Changes to a minibinder against a Panacea domain protein

The target was the antitoxin SocA-like Panacea domain-containing protein from Halobacteria.

Target sequence: MARIDEIDRRTDVVFILFYFAEQVRGVTKLQKLLFLIEQETEFFEEYEDDVAFEFAPYKMGPFSEAVYSELEFLLQLSAIESEPLDSPHLGDESQSDLGNKKFSITPKGEKIASELVGQLEPEYRDELENLVTEYNSMSLTELLQYVYSTYPDFAVESEIRDDVFSEAK

Starting binder sequence: MEELEEELFKQAVITFYMYVKDYYEGGDKEKVKEVVKRIFQEYEEIGEENGISSVEMYFILRDAYELFLDFMEKGLSFEELLLYLQ

Predicted starting complex, target first:
């Protein structure tokens, strides 16, 4: 029985992300954090066949429908919880039920995620912690500026690029 | 303990098949979500009564649900499910 034998699915990555982030303000930010894990980690190079979200360029940069499915699953299980945001975020890509929400790991989710984090080799664990905490500390505007500047092929469908860079002061 | 966990896994796969299959095939996404949530909650109670933590039960149920989804994708019968679980 291979209950906790390896990180081998997209859901595992979302749990690990929320373990380190604790709270993510908006599904658009969640999309970019998961995208950046795929672009910037040796963890993803090791596990990619099992955990890839298959991001593509879209209206607010890199986007994957699978992120919504995984987020809804964690909400369904009460592994994370949602609250309305205090104010609307710029260019929310969400479908109706996920729009303008912040998402927080629950005590149940933290326990599950802790077991998954424990399966990571220390190098990957440190890498993921550093990436997630750094990028999640950025505002969505700052994060989008980084993504558009660093990954321009994923910015080609953006409807908000000019707005994002005009706010960068 | 591992024999109990294996039996719970097999029981959970059967439970998903019995209670979720028709809603899943009918495309009733909201009912599927409701029933899956209830199954997770009920099995967590069973686990607590038998010394299995809610975290461990999550992993058992996660694997059981994914096997159920794989069976639905492949169109396997209940009899084929039972043979696989032996």
């Amino acid at each position: 029985m291979a209950r906790i034998d390896e990180i081998d699915r997209r859901t595992d990555v979302v749990f690990i992300l929320f373990y380190f982030a604790e709270q993510v303000r908006g599904v658009t930010k969640l999309q970019k954090l998961l995208f950046l894990i795929e672009q910037e980690t040796e963890f993803f190079e090791e596990y990619e066949d099992d955990v890839a979200f298959e991001f593509a360029p879209y209206k607010m940069g890199p986007f994957s429908e699978a992120v919504y499915s995984e987020l809804e699953f964690l909400l369904q299980l009460s592994a994370i919880e949602s609250e309305p945001l205090d104010s609307p975020h710029l260019g929310d890509e969400s479908q109706s039920d996920l729009g303008n929400k912040k998402f927080s790991i629950t005590p149940k989710g933290e326990k599950i995620a802790s077991e998954l984090v424990g399966q990571l080799e220390p190098e990957y664990r440190d890498e993921l912690e550093n990436l997630v905490t750094e990028y999640n500390s950025m505002s969505l505007t700052e994060l989008l500026q980084y993504v558009y500047s660093t990954y321009p092929d994923f910015a080609v469908e953006s409807e908000i690029r000019d707005d994002v860079f005009s706010e960068a002061k | 303990m591992e024999e109990l966990e294996e039996e719970l896994f097999k029981q959970a796969v059967i439970t998903f098949y019995m209670y979720v299959k028709d809603y899943y095939e009918g495309g009733d996404k909201e009912k599927v979500k409701e029933v899956v949530k209830r199954i997770f909650q009920e099995y967590e109670e069973i686990g607590e009564e038998n010394g299995i933590s809610s975290v461990e039960m999550y992993f058992i149920l996660r694997d059981a649900y994914e096997l159920f989804l794989d069976f639905m994708e492949k169109g396997l019968s209940f009899e084929e499910l039972l043979l696989y679980l032996q």

All structures and changes in binding described here were predicted by computation, and none was measured.

1. The first mutant had tyrosine in place of Glu2 and methionine in place of Glu5, in binder helix 1. Glu2 had no lasting contact, while Glu5 formed a salt bridge with target Arg3. The pair was predicted to improve binding, and this became the working design. Tyr2 found no stable partner and Met5 only grazed target Ile4, but the binder shifted and its Lys33 gained a salt bridge with target Asp97. Contacts at the changed positions did not explain the gain.

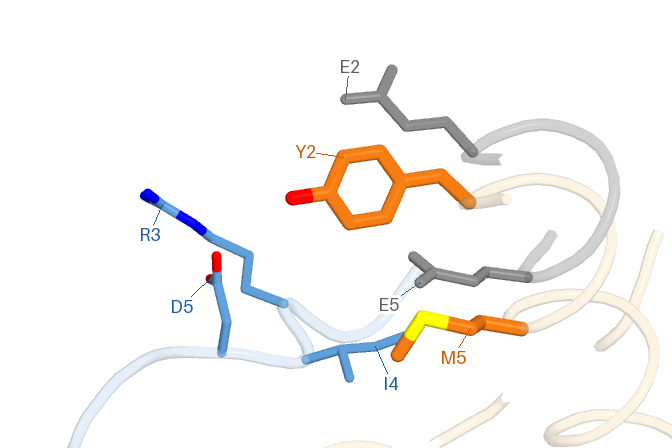
Tyrosine in place of Glu2 and methionine in place of Glu5, with old side chains gray, new ones orange, and target Arg3, Ile4 and Asp5 blue. Each close-up shows one of several predicted models, with close polar atoms joined by dashes; the discussion ignores those that don't recur across predictions.

2. Helix 3 received arginine in place of Tyr58, tryptophan in place of Phe59 and lysine in place of Arg62. Tyr58 lay against target Phe15, Phe73, Leu77 and Ile112, Phe59 against Ile4 and Leu116, and Arg62 paired with Asp8 and Asp12. The mutant was expected to be a much weaker binder and was dropped. It could not be placed reliably on the target. A charge in Tyr58's hydrophobic site was one plausible cause.

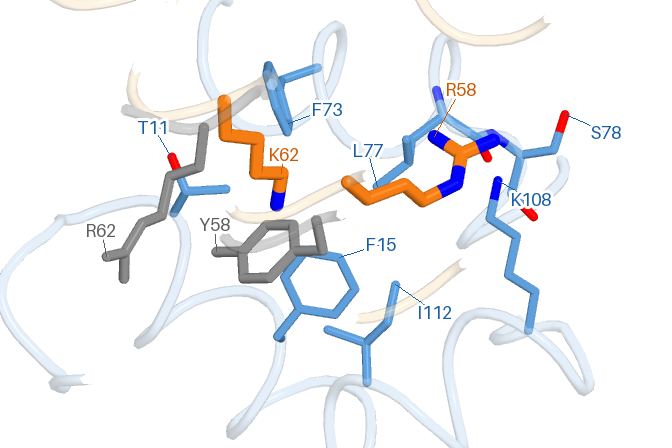
Arginine in place of Tyr58 and lysine in place of Arg62, overlaid on the earlier pose with target Phe15, Phe73, Leu77 and Ile112.

3. Arginine went in place of Lys33, a helix 2 residue that formed salt bridges with target Glu72 and Asp97. Binding was predicted to improve, and the change was kept. Arg33 held both bridges, while binder Tyr58 and Arg62 gained contacts with target Leu116 and Thr11, respectively. The broader guanidinium group may have spanned the two carboxylates more comfortably.

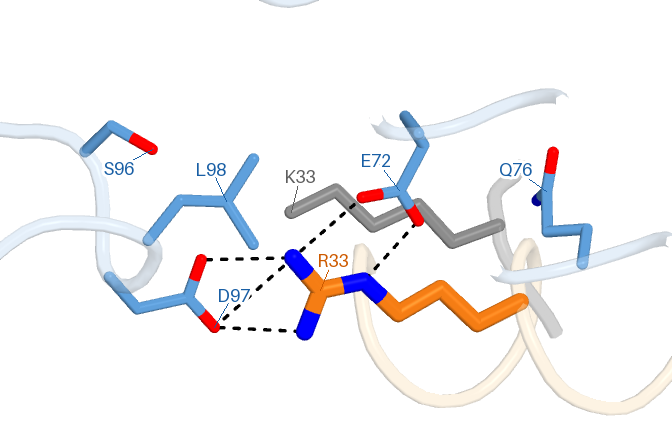
Arginine in place of Lys33, with target Glu72, Gln76 and Asp97.

4. This mutant carried lysine in place of Phe40 in helix 2 and aspartate in place of Ser54 in helix 3. Phe40 rested on target Phe73, Gln76 and Leu77, and Ser54 brushed Lys111 and Ile112. The changes were predicted to impair binding severely and were discarded. No dependable complex emerged, perhaps because both put charges beside hydrophobic target residues.

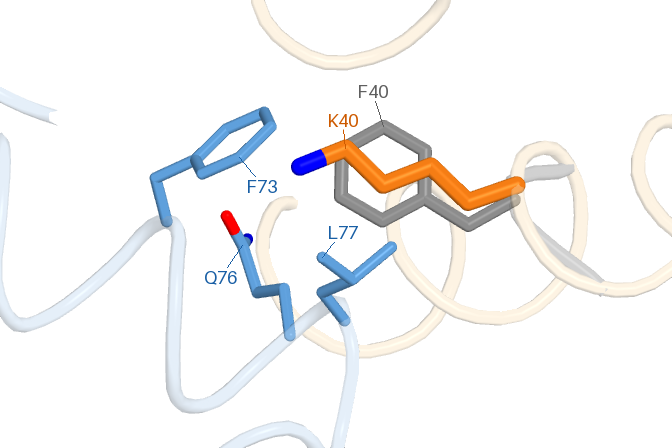
Lysine in place of Phe40, overlaid on the earlier pose with target Phe73, Gln76 and Leu77.

5. Glutamate was tried in place of Arg62, which bridged to target Asp8 and Asp12 and leaned on Arg9, Thr11 and Phe73. A far weaker binder was expected, so Arg62 stayed. The binding arrangement became uncertain. Reversing the charge probably turned attraction to the aspartates into repulsion, outweighing any benefit from nearby target Arg9.

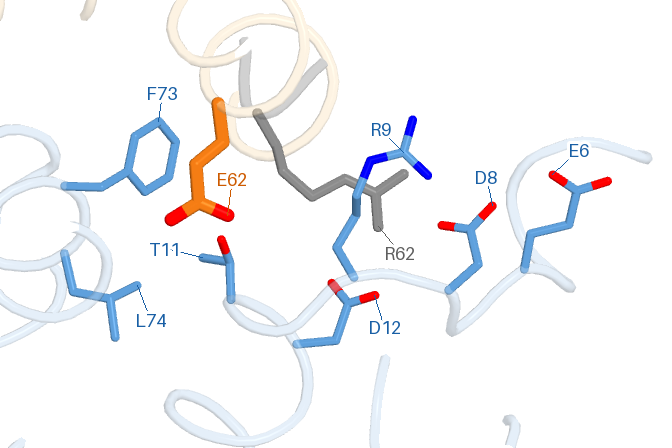
Glutamate in place of Arg62, overlaid on the earlier pose with target Asp8, Arg9 and Asp12.

6. Valine in place of Arg33 was combined with alanine in place of Asp63 in helix 3. Arg33 paired with target Glu72 and Asp97, and Asp63 with target Arg9. Together they were predicted to impair binding greatly, and neither was kept. The binder moved, and neither short side chain maintained a contact. The lost salt bridges were the likely cost, though their shares could not be separated.

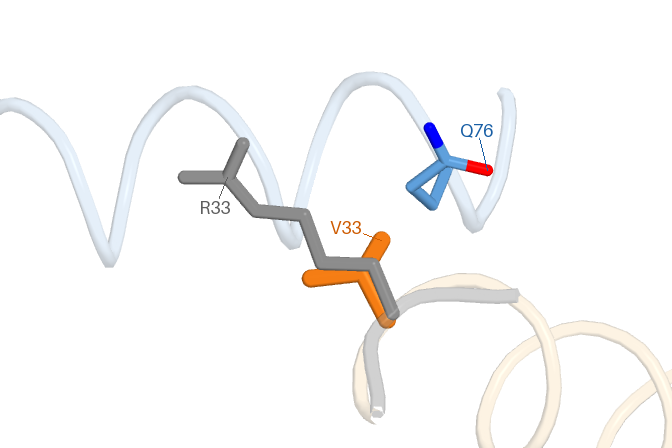
Valine in place of Arg33 near target Gln76, with the old binder overlaid on the new pose.

7. The next mutant had alanine in place of Phe40 and aspartate in place of Arg62. Phe40 covered target Phe73 and Leu77, while Arg62 engaged Asp8 and Asp12. It was expected to be a much weaker binder, and the working design stood. No convincing placement was found. Charge repulsion, as inferred for mutant 5, may have been compounded by losing the ring.

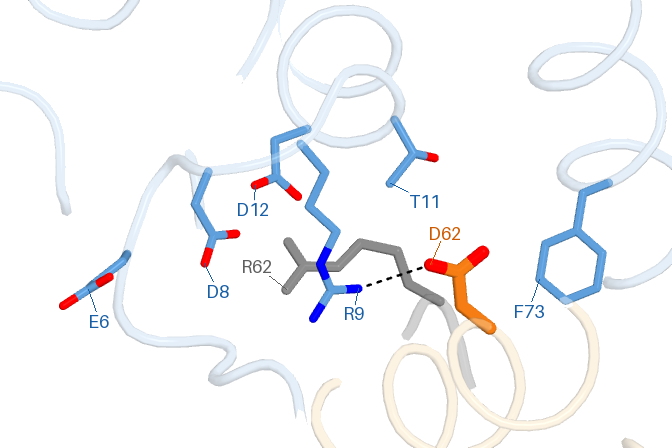
Aspartate in place of Arg62, with target Asp8, Arg9, Asp12 and Phe73.

8. Early in helix 3, proline went in place of Ser54 and leucine in place of Val55. Ser54 skimmed target Lys111 and Ile112, and Val55 met Ile112 and Glu115. Expected to be a stronger binder, this mutant became the working design. Pro54 settled on target Ile112, and Leu55 reached Glu115 and Leu116. The pair probably covered this target helix more fully, and proline is often tolerated near a helix's start.

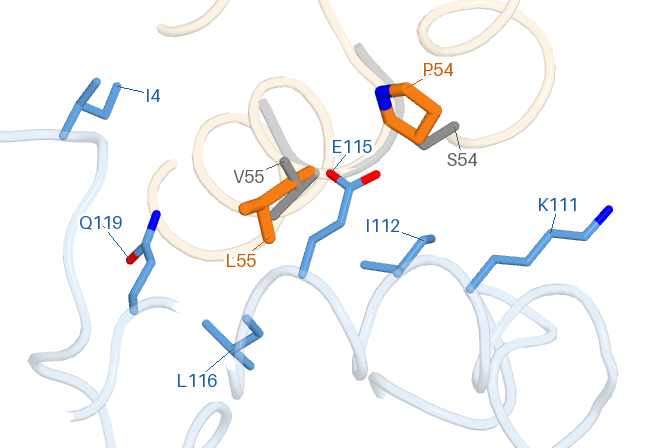
Proline in place of Ser54 and leucine in place of Val55, with target Ile112, Glu115 and Leu116.

9. Arginine in place of Glu44 in helix 2 accompanied glutamine in place of Glu66 in helix 3. The glutamates formed salt bridges with target Lys108 and Arg9, respectively. The changes were predicted to impair binding sharply and were left behind. The complex was too uncertain to assign contacts. Arg44 may have repelled target Lys108, but that change was not tested alone.

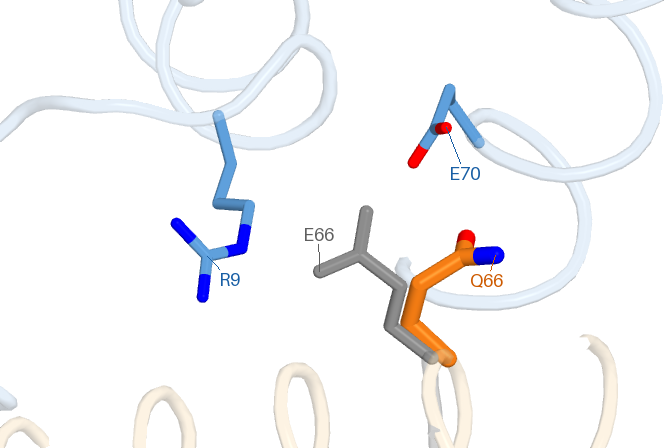
Glutamine in place of Glu66, overlaid on the earlier pose with target Arg9 and Glu70.

10. Helix 3 took asparagine in place of Phe59 and tryptophan in place of Asp63. Phe59 sat among target Ile4, Asp5, Glu6, Leu116 and Gln119, while Asp63 touched Ile4 and paired with Arg9. The result was expected to be a far weaker binder and was set aside. Asn59 made no persistent contact, and Trp63 lay against target Ala2. Losing both the aromatic packing and the salt bridge was the likely reason.

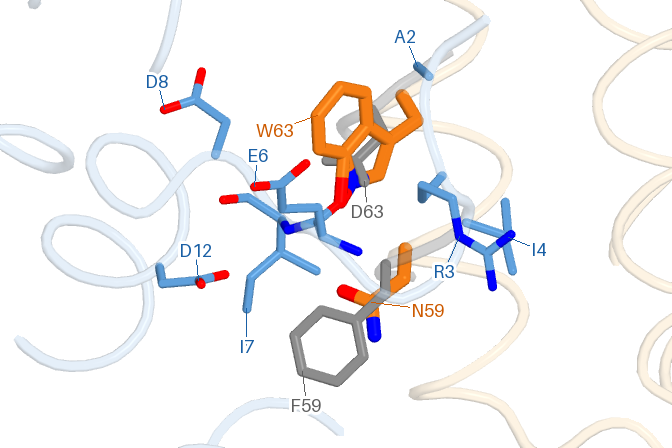
Asparagine in place of Phe59 and tryptophan in place of Asp63, with target Ala2, Ile4, Glu6 and Asp8.

11. Tyrosine was put in place of Phe40, with glutamate in place of Tyr65 in helix 3. Both old rings touched target Phe73, and Phe40 also met Gln76 and Leu77. This combination was predicted to impair binding heavily and was not retained. Tyr40 stayed on target Phe73 and Leu77, and Glu65 paired with Arg9, but the binder shifted and its Arg33 lost target Glu72. Added polarity around Phe73 may have disturbed the fit.

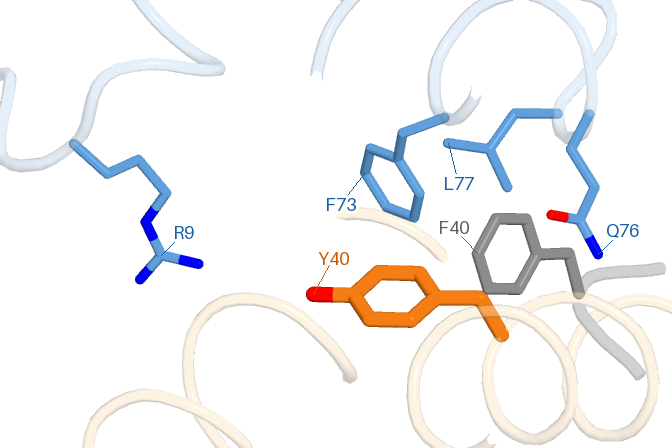
Tyrosine in place of Phe40, with target Arg9, Phe73, Gln76 and Leu77.

12. Asparagine went in place of Glu42, a helix 2 residue with no regular target partner. Binding was predicted to stay about the same, and Glu42 remained. Asn42 was equally uninvolved, which likely explained the indifference.

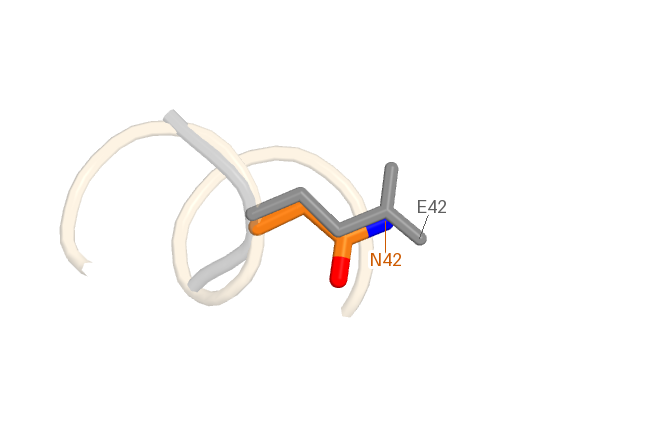
Asparagine in place of Glu42, with no target residue near enough to draw.

13. This mutant combined glutamine in place of Arg33, phenylalanine in place of Asp63 and tyrosine in place of Glu66. Arg33 bridged to target Glu72 and Asp97, and both acids to Arg9. A much weaker binder was expected, and none of the changes went forward. Gln33 only brushed target Glu72 and Gln76, Phe63 met Ile4 and Ile7, and Tyr66 touched Phe73 and hydrogen-bonded to Glu70 and the Ser69 backbone. These contacts apparently could not offset the lost salt bridges, including those also removed in mutant 6.

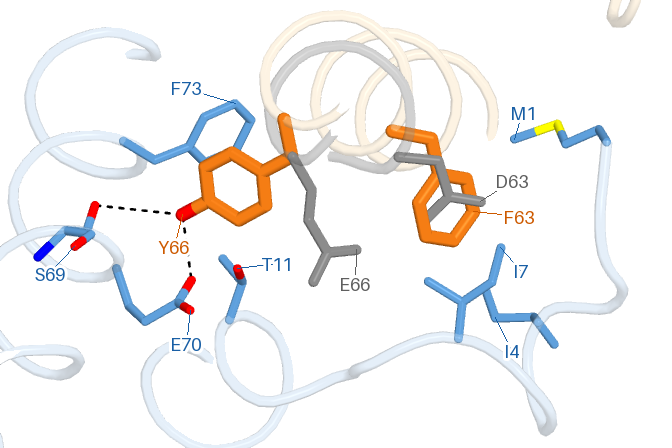
Phenylalanine in place of Asp63 and tyrosine in place of Glu66, with target Ile4, Ile7, Ser69, Glu70 and Phe73.

14. Serine in place of Met1 came with tryptophan in place of Val32 in helix 2 and phenylalanine in place of Glu66. The terminal Met1 had no stable contact, Val32 grazed target Gln76, and Glu66 paired with target Arg9. The set was predicted to improve binding and entered the working design. Ser1 remained free and Trp32 lightly touched target Glu72 and Gln76, whereas Phe66 nestled against Thr11, Ser69, Glu70 and Phe73. That packing plausibly helped, but binder Lys29 also gained a salt bridge with target Asp97, and no change was isolated.

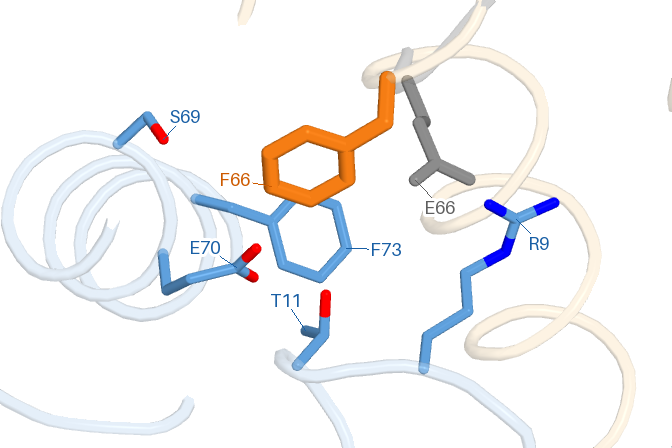
Phenylalanine in place of Glu66, with target Arg9, Thr11, Ser69, Glu70 and Phe73.

15. Helix 3 received arginine in place of Ile60 and glutamate in place of Phe66. Ile60 scarcely reached target Ile4, while Phe66 covered the patch around Glu70 and Phe73. The mutant was expected to be a weaker binder and was not adopted. Arg60 paired with target Asp5 and Glu66 regained Arg9, but binder Tyr2 lost its hold on target Arg3, Ile4 and Asp5. The new salt bridges seemed worth less than the aromatic contacts given up.

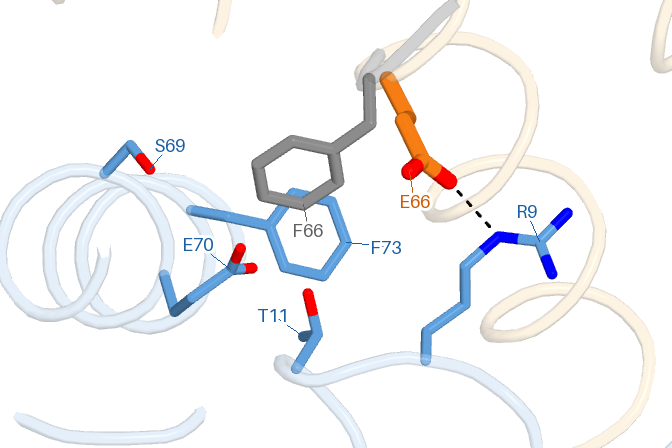
Glutamate in place of Phe66, with target Arg9, Thr11, Ser69, Glu70 and Phe73.

The best design overall was mutant 14, expected to be a much stronger binder than the start. It had accumulated Ser1, Tyr2, Met5, Trp32, Arg33, Pro54, Leu55 and Phe66.

Final binder sequence: SYELMEELFKQAVITFYMYVKDYYEGGDKEKWREVVKRIFQEYEEIGEENGISPLEMYFILRDAYFLFLDFMEKGLSFEELLLYLQ

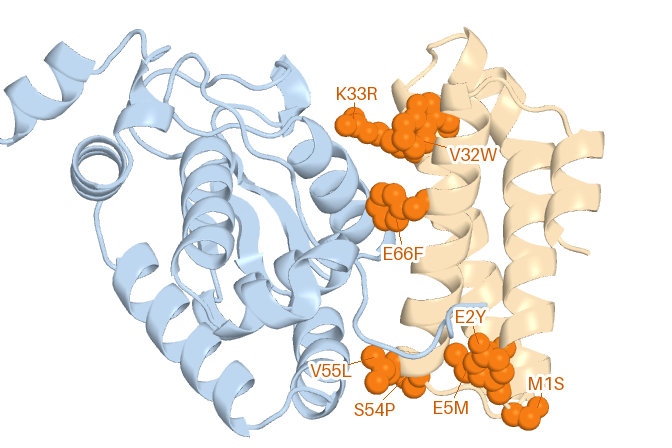
The whole final complex, with the target pale blue, the binder pale orange and side chains that differ from the start as orange spheres.

The predictions favored a hydrophobic face on binder helices 2 and 3. Aromatic rings at 40, 58, 65 and 66 gathered around target Phe73, Phe59 lay between target Ile4 and Leu116, and nonpolar Pro54 and Leu55 covered target Ile112 and Leu116. They also favored complementary charges, most clearly arginine at 62 for target Asp8 and Asp12 and arginine at 33 for target Glu72 and Asp97. Acids at 44 and 63, facing target Lys108 and Arg9, were supported only by combined changes. The predictions disfavored an acid at 62, combinations that made the hydrophobic face charged or polar, and removal of the salt bridges at 33 and 63 together.